# Side-chain swaps in a nanobody against ribosomal protein bS16

The target is the bacterial small ribosomal subunit protein bS16.

Target sequence: MVVIRLSRGGAKDRPFYNVVVTDSRNRRDGRFIERVGFYDPSAKEGAEGVRFKLDRVNHWVGVGAQVSDTVARLLKGYKPAAA

Starting nanobody, numbered sequentially rather than by an antibody scheme: QVQLVESGGGSVQAGGSLRLSCAASGNTDRVYGMGWFRQGPGKEREGVASILTVLNRTYYTDSVKGRFTISQDNAKNTIYLQMNSLKPEDTAMYFCAGGRKLTIRALLVEAMAYWGRGTQVTVSS

Co-folded model of the target and the binder:
């Protein structure tokens, strides 16, 4: 089963999350297939705290990837920058 | 707790049109997709059209493609079903449903967590 979920990056005292596509058919954890965005809970007001590669997210959803509740909530609030 | 309220059902002659509406209220923060299902006399409930509202992706069962259009108004937590070129075979109770998962299986009854009470659509020949 392929899932899109948060993976903690950054470290130390500043949490940072990658939005990753992970294949869970054989082993649950470890490697991921693709990074399709990020979530930075420490981003300053006005700075980019969430970004999605929406074309990649749509691709993976279109081929059956499940989306974690946390990523789905971030997507629901996501407004990409206007051109 | 999510409430779904359908409206717009009624009777129409074959070839006519109807527009269904479904408004969601309550704790809708985790409703990521909504759709229309129908159940005709003596039949199982089946998916008609659905939309992953978060990604604006639409799905249609084959028998309604080209005739029905699903759309949304995210500000009102509402979806619509424009039904054109209606046929007697479209006669059914139409249910609004909402899903808690972002999934392409959006036409499956099993993918839905919340259901409306339904609105009757009757198409006479």

All structures and binding outcomes here are predictions, untested by experiment.

1. Q: The binder's Ile104, in CDR3, rests against target Val61 and Gly62. Is swapping Ile104 to Arg worth it?
A: Probably, yes. A gain in binding is predicted, and this variant becomes the current lead. Arg104 hydrogen-bonds to the backbone of target Gly62 and lies against Val63 and Gly64. A target helix ends here, and its exposed carbonyls probably suit a positively charged hydrogen-bond donor.

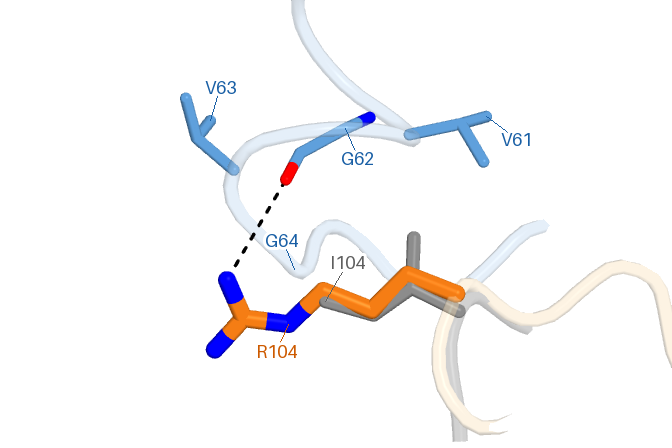
Ile104 to Arg beside target Val61 to Gly64, with the old side chain gray, the new one orange and target residues blue. Throughout, dashed lines are the polar contacts of just the one model drawn; the text goes by what most predictions agree on, which may be fewer bonds.

2. Q: The binder's Ala111, in CDR3, has no lasting contact with the target. Is Ala111 to Ser likely to reinforce the interaction?
A: No, predicted binding is left as is, and the current lead stays. The added hydroxyl finds no steady partner on the target.

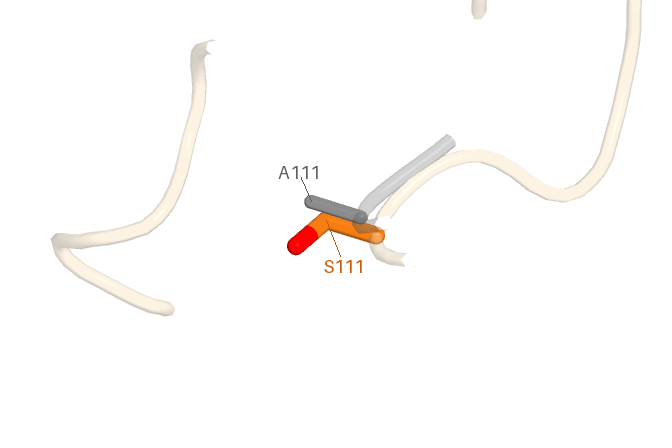
Ala111 to Ser, with no target residue close enough to draw.

3. Q: The binder's Arg104 bonds to target Gly62, while Leu108, Ala111 and Met112 make no steady contact. With Arg104 to Ile, Leu108 to Asn, Ala111 to Ser and Met112 to Tyr, is binding tightened or loosened?
A: Loosened, by the look of the prediction. Ile104 touches target Val61, Gly62 and Gly64 but cannot form the hydrogen bond, and the other three remain uninvolved. Losing arginine is the likeliest cause, given variant 1.

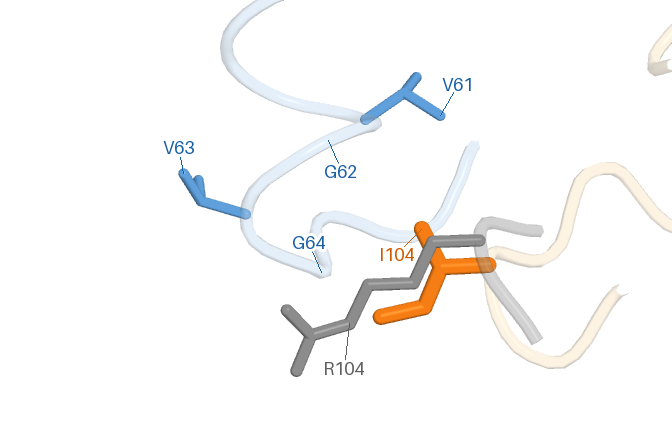
Arg104 to Ile beside target Val61 to Gly64.

4. Q: The binder's Leu55, in CDR2, lies against target Val57, Asn58 and Val61, and its backbone hydrogen-bonds to Asn58. Is Leu55 to Pro harmful or helpful to the complex?
A: Very harmful, as modelled. Proline keeps those neighbours but loses the hydrogen bond, plausibly because it has no backbone NH. Binder Val54 also parts from target Lys76, although binder Arg57 gains packing against Asn58 and Gly62.

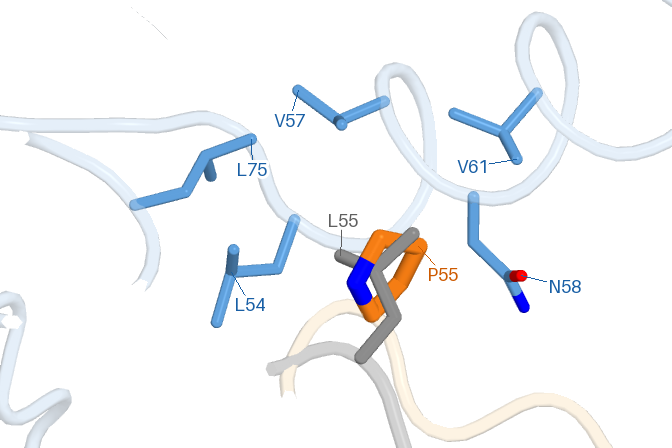
Leu55 to Pro among target Val57, Asn58 and Val61.

5. Q: The binder's Leu52, in CDR2, only grazes target Val61. Does Leu52 to Arg reduce binding?
A: Yes, predicted binding falls sharply, and the binder can no longer be placed reliably. A long, charged side chain may fit poorly beside this nonpolar spot, but there are no contacts to confirm that.

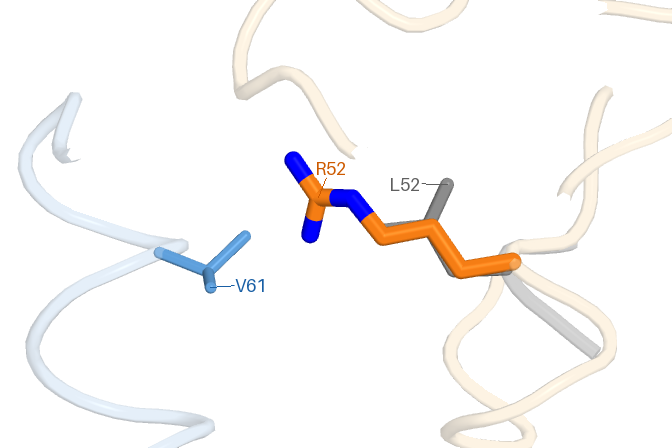
Leu52 to Arg near target Val61.

6. Q: The binder's Asp29 brushes target Lys76, while Tyr32, Arg57 and Arg104 hydrogen-bond to target Asp69, Asn58 and Gly62, respectively. Is it worth combining Asp29 to Arg, Tyr32 to Asn, Arg57 to Trp and Arg104 to Leu?
A: Probably not; binding is predicted to fall steeply. No dependable arrangement of the complex emerges. Replacing three hydrogen-bonding side chains at once may be too much, though no single swap can be blamed.

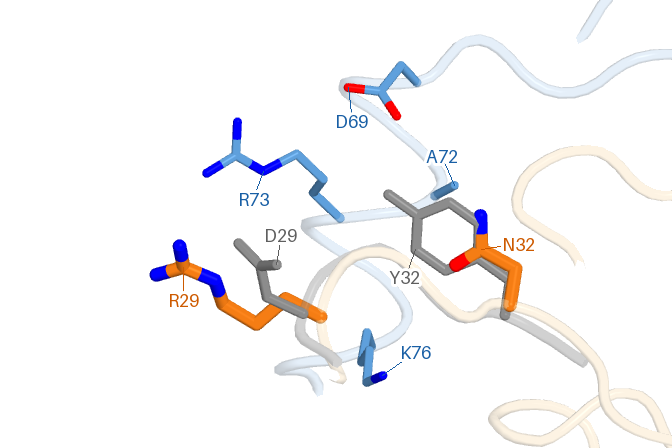
Tyr32 to Asn and Asp29 to Arg, laid onto the earlier design's pose near target Asp69, Ala72, Arg73 and Lys76.

7. Q: The binder's Asn56, in CDR2, has no regular target partner. Is Asn56 to Asp likely to reinforce the interaction?
A: No, binding is expected to stay much the same, so Asn56 remains. Aspartate makes no steady contact either, which probably explains why its charge matters little.

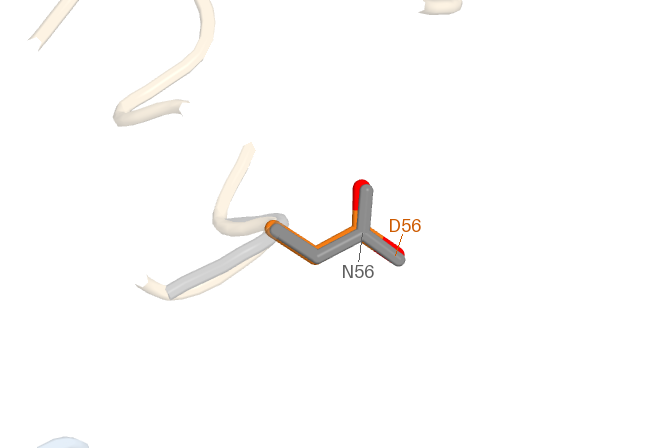
Asn56 to Asp, with no target residue close enough to draw.

8. Q: The binder's Tyr32, in CDR1, hydrogen-bonds to target Asp69 and lies along Ala72, Arg73 and Lys76. With Tyr32 to Phe, is binding tightened or loosened?
A: Seemingly neither, in the prediction, and tyrosine stays. Phenylalanine keeps the packing without the hydrogen bond, suggesting that the ring matters more than its hydroxyl.

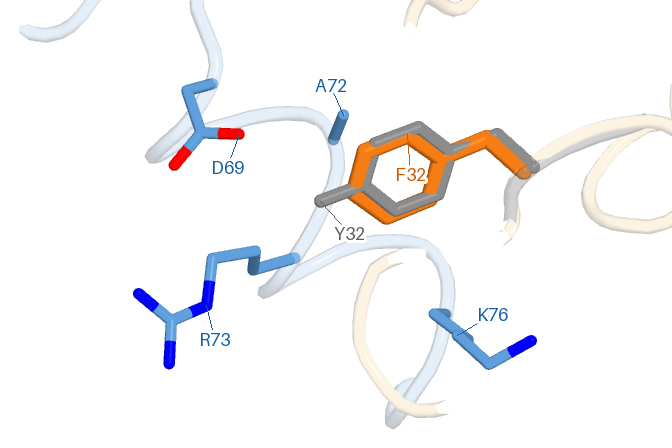
Tyr32 to Phe beside target Asp69, Ala72, Arg73 and Lys76.

9. Q: The binder's Leu102, in CDR3, touches target Val67. Is Leu102 to Val harmful or helpful to the complex?
A: Helpful, by prediction, and Val102 joins the current lead. It touches both Val61 and Val67 of the target, while binder Leu55 now reaches target Leu75. The shorter side chain may let these nonpolar surfaces settle closer together.

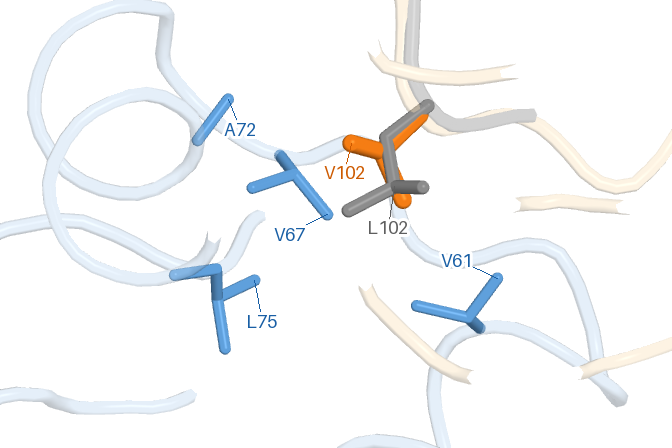
Leu102 to Val near target Val61, Val67 and Leu75.

10. Q: The binder's Thr28 bonds through its backbone to target Lys76, and Arg30 forms a salt bridge with target Asp69 beside the like-charged Arg73. Binder Leu55 touches target Val57, Asn58, Val61 and Leu75, and binder Arg57 bonds to the backbone of that asparagine. Does combining Thr28 to Val, Arg30 to His, Leu55 to Met and Arg57 to Lys reduce binding?
A: Yes, it reduces predicted binding. Val28 keeps the backbone bond, but His30 loses the salt bridge, Met55 misses target Leu75, and Lys57 only skims target Asn58. Binder Arg104 gains packing against target Gly62. Any of the losses could contribute.

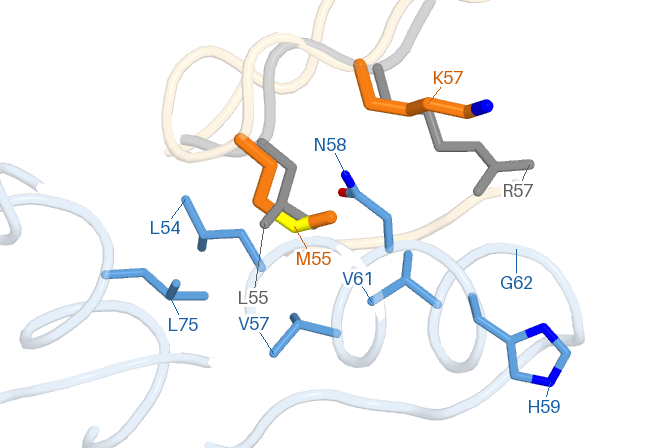
Leu55 to Met and Arg57 to Lys near target Val57, Asn58, Val61 and Leu75.

11. Q: The binder's Tyr32 still bonds to target Asp69 and rests along its helix. Is Tyr32 to Trp worth it?
A: Probably not; a large drop in binding is predicted. Tryptophan still touches target Ala72, Arg73 and Lys76 but lacks the hydrogen bond, and binder Leu55 stops packing against target Asn58. Phenylalanine loses the same bond harmlessly, so the larger ring is the likelier problem.

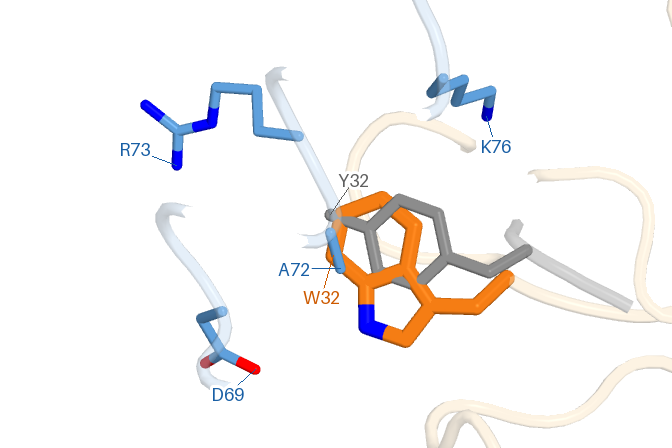
Tyr32 to Trp beside target Asp69, Ala72, Arg73 and Lys76.

12. Q: The binder's Tyr32 lies against target Ala72, Arg73 and Lys76. Binder Leu52 and Leu55 adjoin target Val61, and Arg104 bonds to target Gly62. Are Tyr32 to Lys, Leu52 to Ile, Leu55 to Phe and Arg104 to Tyr together likely to reinforce the interaction?
A: No, it is predicted to be badly undermined, with no trustworthy placement of the binder. Losing both the ring at 32 and the arginine at 104 may contribute, but the four effects cannot be separated.

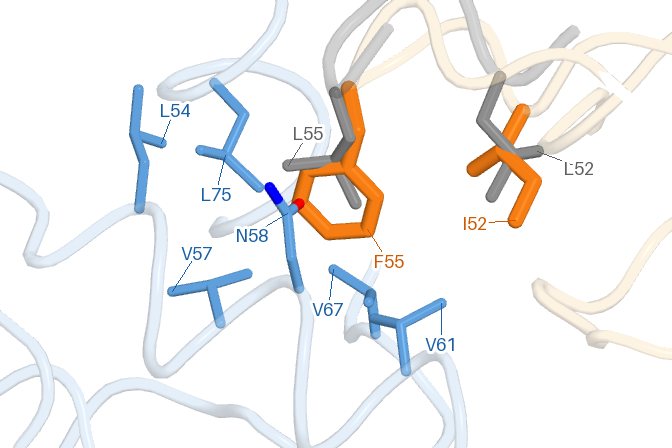
Leu55 to Phe and Leu52 to Ile near target Val57, Val61, Val67 and Leu75.

13. Q: The binder's Thr28 and Val31 make backbone bonds to target Lys76, Val102 touches target Val61 and Val67, and Arg104 bonds to target Gly62. With Thr28 to Ile, Val31 to Ile, Val102 to Leu and Arg104 to Ile, is binding tightened or loosened?
A: Greatly loosened, as computed. Both backbone bonds survive, and binder Arg57 gains a bond to target Asn58. However, Leu102 misses target Val61, Ile104 lacks arginine's hydrogen bond, and binder Val54 and Leu55 leave target Leu75. Undoing two earlier gains probably explains much of the fall.

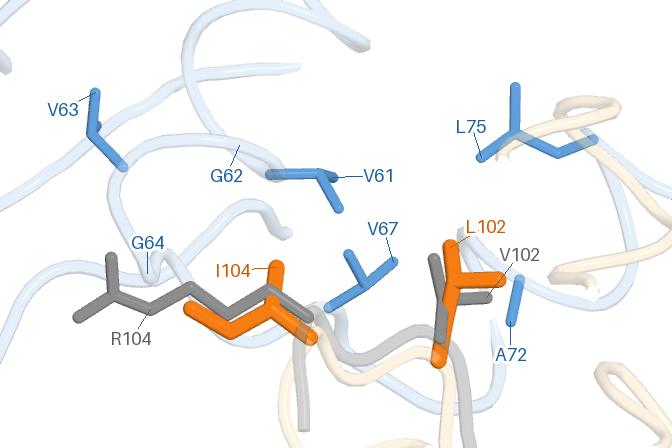
Arg104 to Ile and Val102 to Leu near target Val61 to Gly64 and Val67.

14. Q: The binder's Arg30 pairs with target Asp69 near Arg73, and the backbone of Val31 bonds to target Lys76. Binder Leu55 touches target Val57, Asn58, Val61 and Leu75, while binder Tyr59 just reaches that same Val61. Are Arg30 to Lys, Val31 to Gln, Leu55 to Ile and Tyr59 to Ile together harmful or helpful?
A: Helpful, as modelled, and all four enter the current lead. Gln31 keeps the backbone bond. Ile55 meets target Asn58, Val61 and Leu75, and both its backbone and binder Arg57 gain hydrogen bonds to Asn58. Lys30 and Ile59 have no steady contact, and Tyr32 loses its bond to target Asp69. A better CDR2 fit, or less repulsion from target Arg73, may outweigh the lost salt bridge.

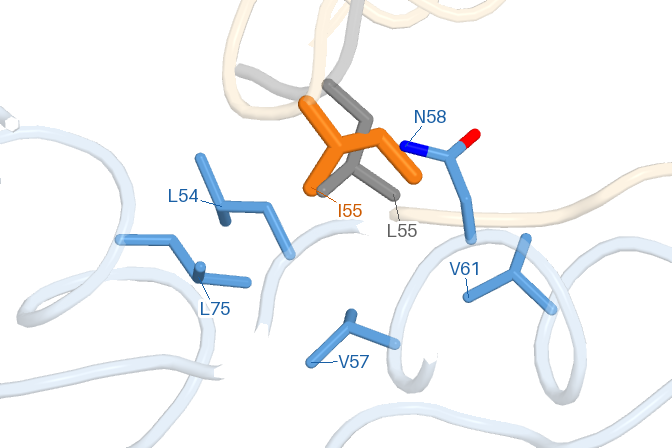
Leu55 to Ile among target Val57, Asn58, Val61 and Leu75.

15. Q: The binder's Ile55 sits against target Asn58, Val61 and Leu75. Does the lone reversal of Ile55 to Leu reduce binding?
A: Yes, predicted binding drops, so isoleucine earns its place in the current lead. Leucine keeps the same contacts, including the backbone bond, and even adds target Val57, so contacts do not explain the result. Isoleucine branches nearer the backbone and may steady the loop.

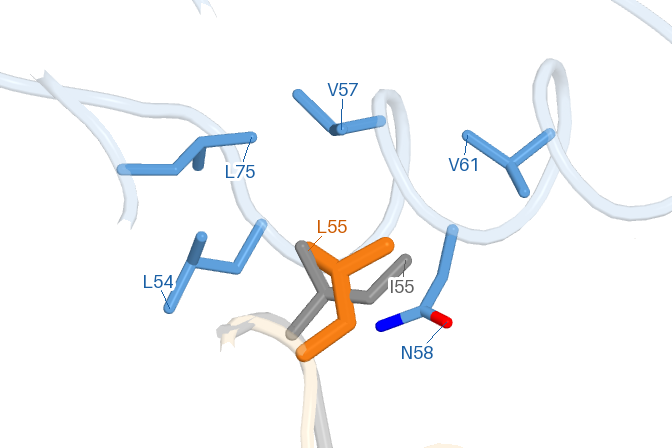
Ile55 to Leu among target Val57, Asn58, Val61 and Leu75.

16. Q: The binder's Asp29, in CDR1, makes only glancing contact with target Lys76. Is Asp29 to Lys worth it?
A: Not for binding; no change is expected, and Asp29 stays. Lysine's contact is just as faint, probably too marginal for the charge reversal to matter.

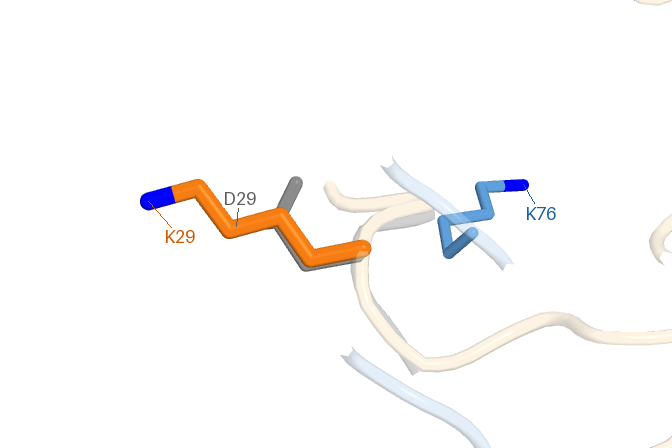
Asp29 to Lys near target Lys76.

17. Q: The binder's Asp29 and Leu52 brush target Lys76 and Val61, respectively. Binder Val54 rests on target Leu75 and Lys76, and Arg57 hydrogen-bonds to target Asn58. Are Asp29 to Asn, Leu52 to Val, Val54 to Ile and Arg57 to Lys together likely to reinforce the interaction?
A: No, it is expected to be severely undermined, and the binder's position becomes uncertain. The cause is unresolved, although Lys57 also holds target Asn58 poorly in variant 10. Swaps that look conservative can be costly together.

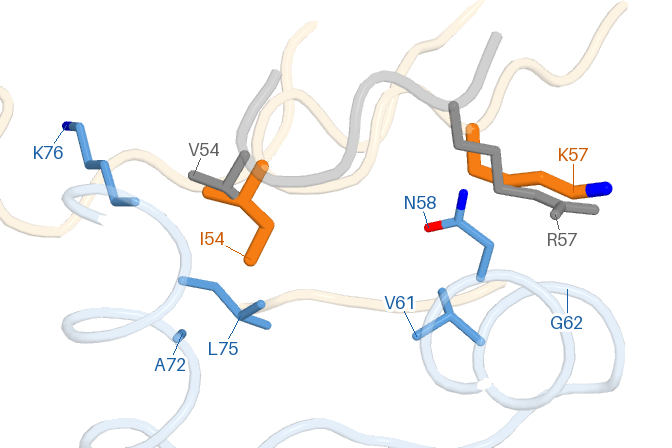
Val54 to Ile and Arg57 to Lys near target Asn58, Leu75 and Lys76.

18. Q: The binder's Ile55 and Arg57 bond to target Asn58, Val102 touches target Val61 and Val67, and Arg104 bonds to target Gly62. With Ile55 to Leu, Arg57 to Ile, Val102 to Phe and Arg104 to Ile, is binding tightened or loosened?
A: Loosened a great deal in the prediction, which yields no convincing complex. The swaps at 55 and 104 undo favourable choices, while Ile57 cannot hydrogen-bond through its side chain and Phe102 may crowd the interface.

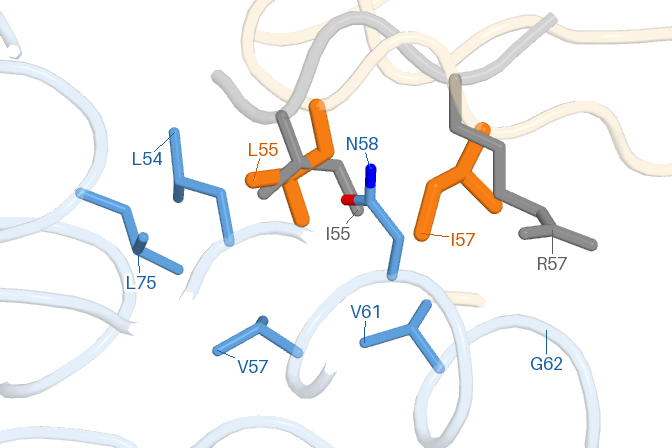
Ile55 to Leu and Arg57 to Ile near target Val57, Asn58, Val61 and Leu75.

The best design overall is variant 14, with far better predicted binding than the start and a confidently modelled interface. It carries Arg30 to Lys, Val31 to Gln, Leu55 to Ile, Tyr59 to Ile, Leu102 to Val and Ile104 to Arg.

Final sequence: QVQLVESGGGSVQAGGSLRLSCAASGNTDKQYGMGWFRQGPGKEREGVASILTVINRTIYTDSVKGRFTISQDNAKNTIYLQMNSLKPEDTAMYFCAGGRKVTRRALLVEAMAYWGRGTQVTVSS

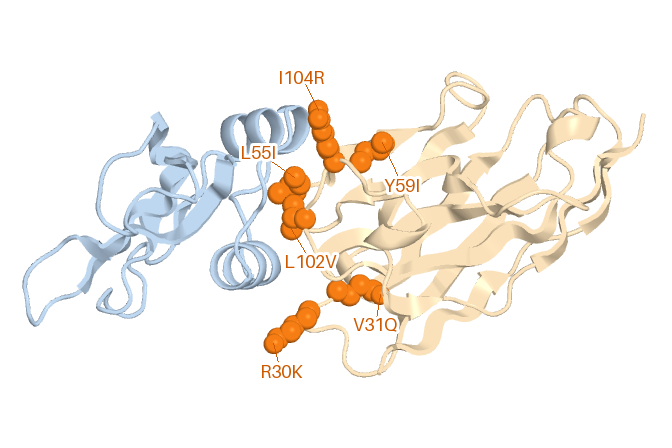
The final complex, with the target pale blue, the binder pale orange and side chains that differ from the start as orange spheres.

Against bS16, the predictions favour compact nonpolar side chains flanked by hydrogen bonds. Binder Val54, Ile55 and Val102 cover the target patch of Val61, Val67 and Leu75, with isoleucine preferred to leucine at 55 and valine to leucine at 102. Binder Arg104 reaches the target backbone at Gly62, and Arg57 holds target Asn58, though position 57 is never changed alone. In CDR1, tyrosine or phenylalanine at 32 suits the target helix around Ala72, while positions 28 and 31 bond to target Lys76 through their backbones with every side chain tried.

The predictions disfavour tryptophan at binder position 32, arginine at 52, proline at 55 and replacing several anchoring residues at once. Bonds to target Asp69 appear dispensable, and the lone swaps at binder positions 29, 56 and 111 offer no expected gain.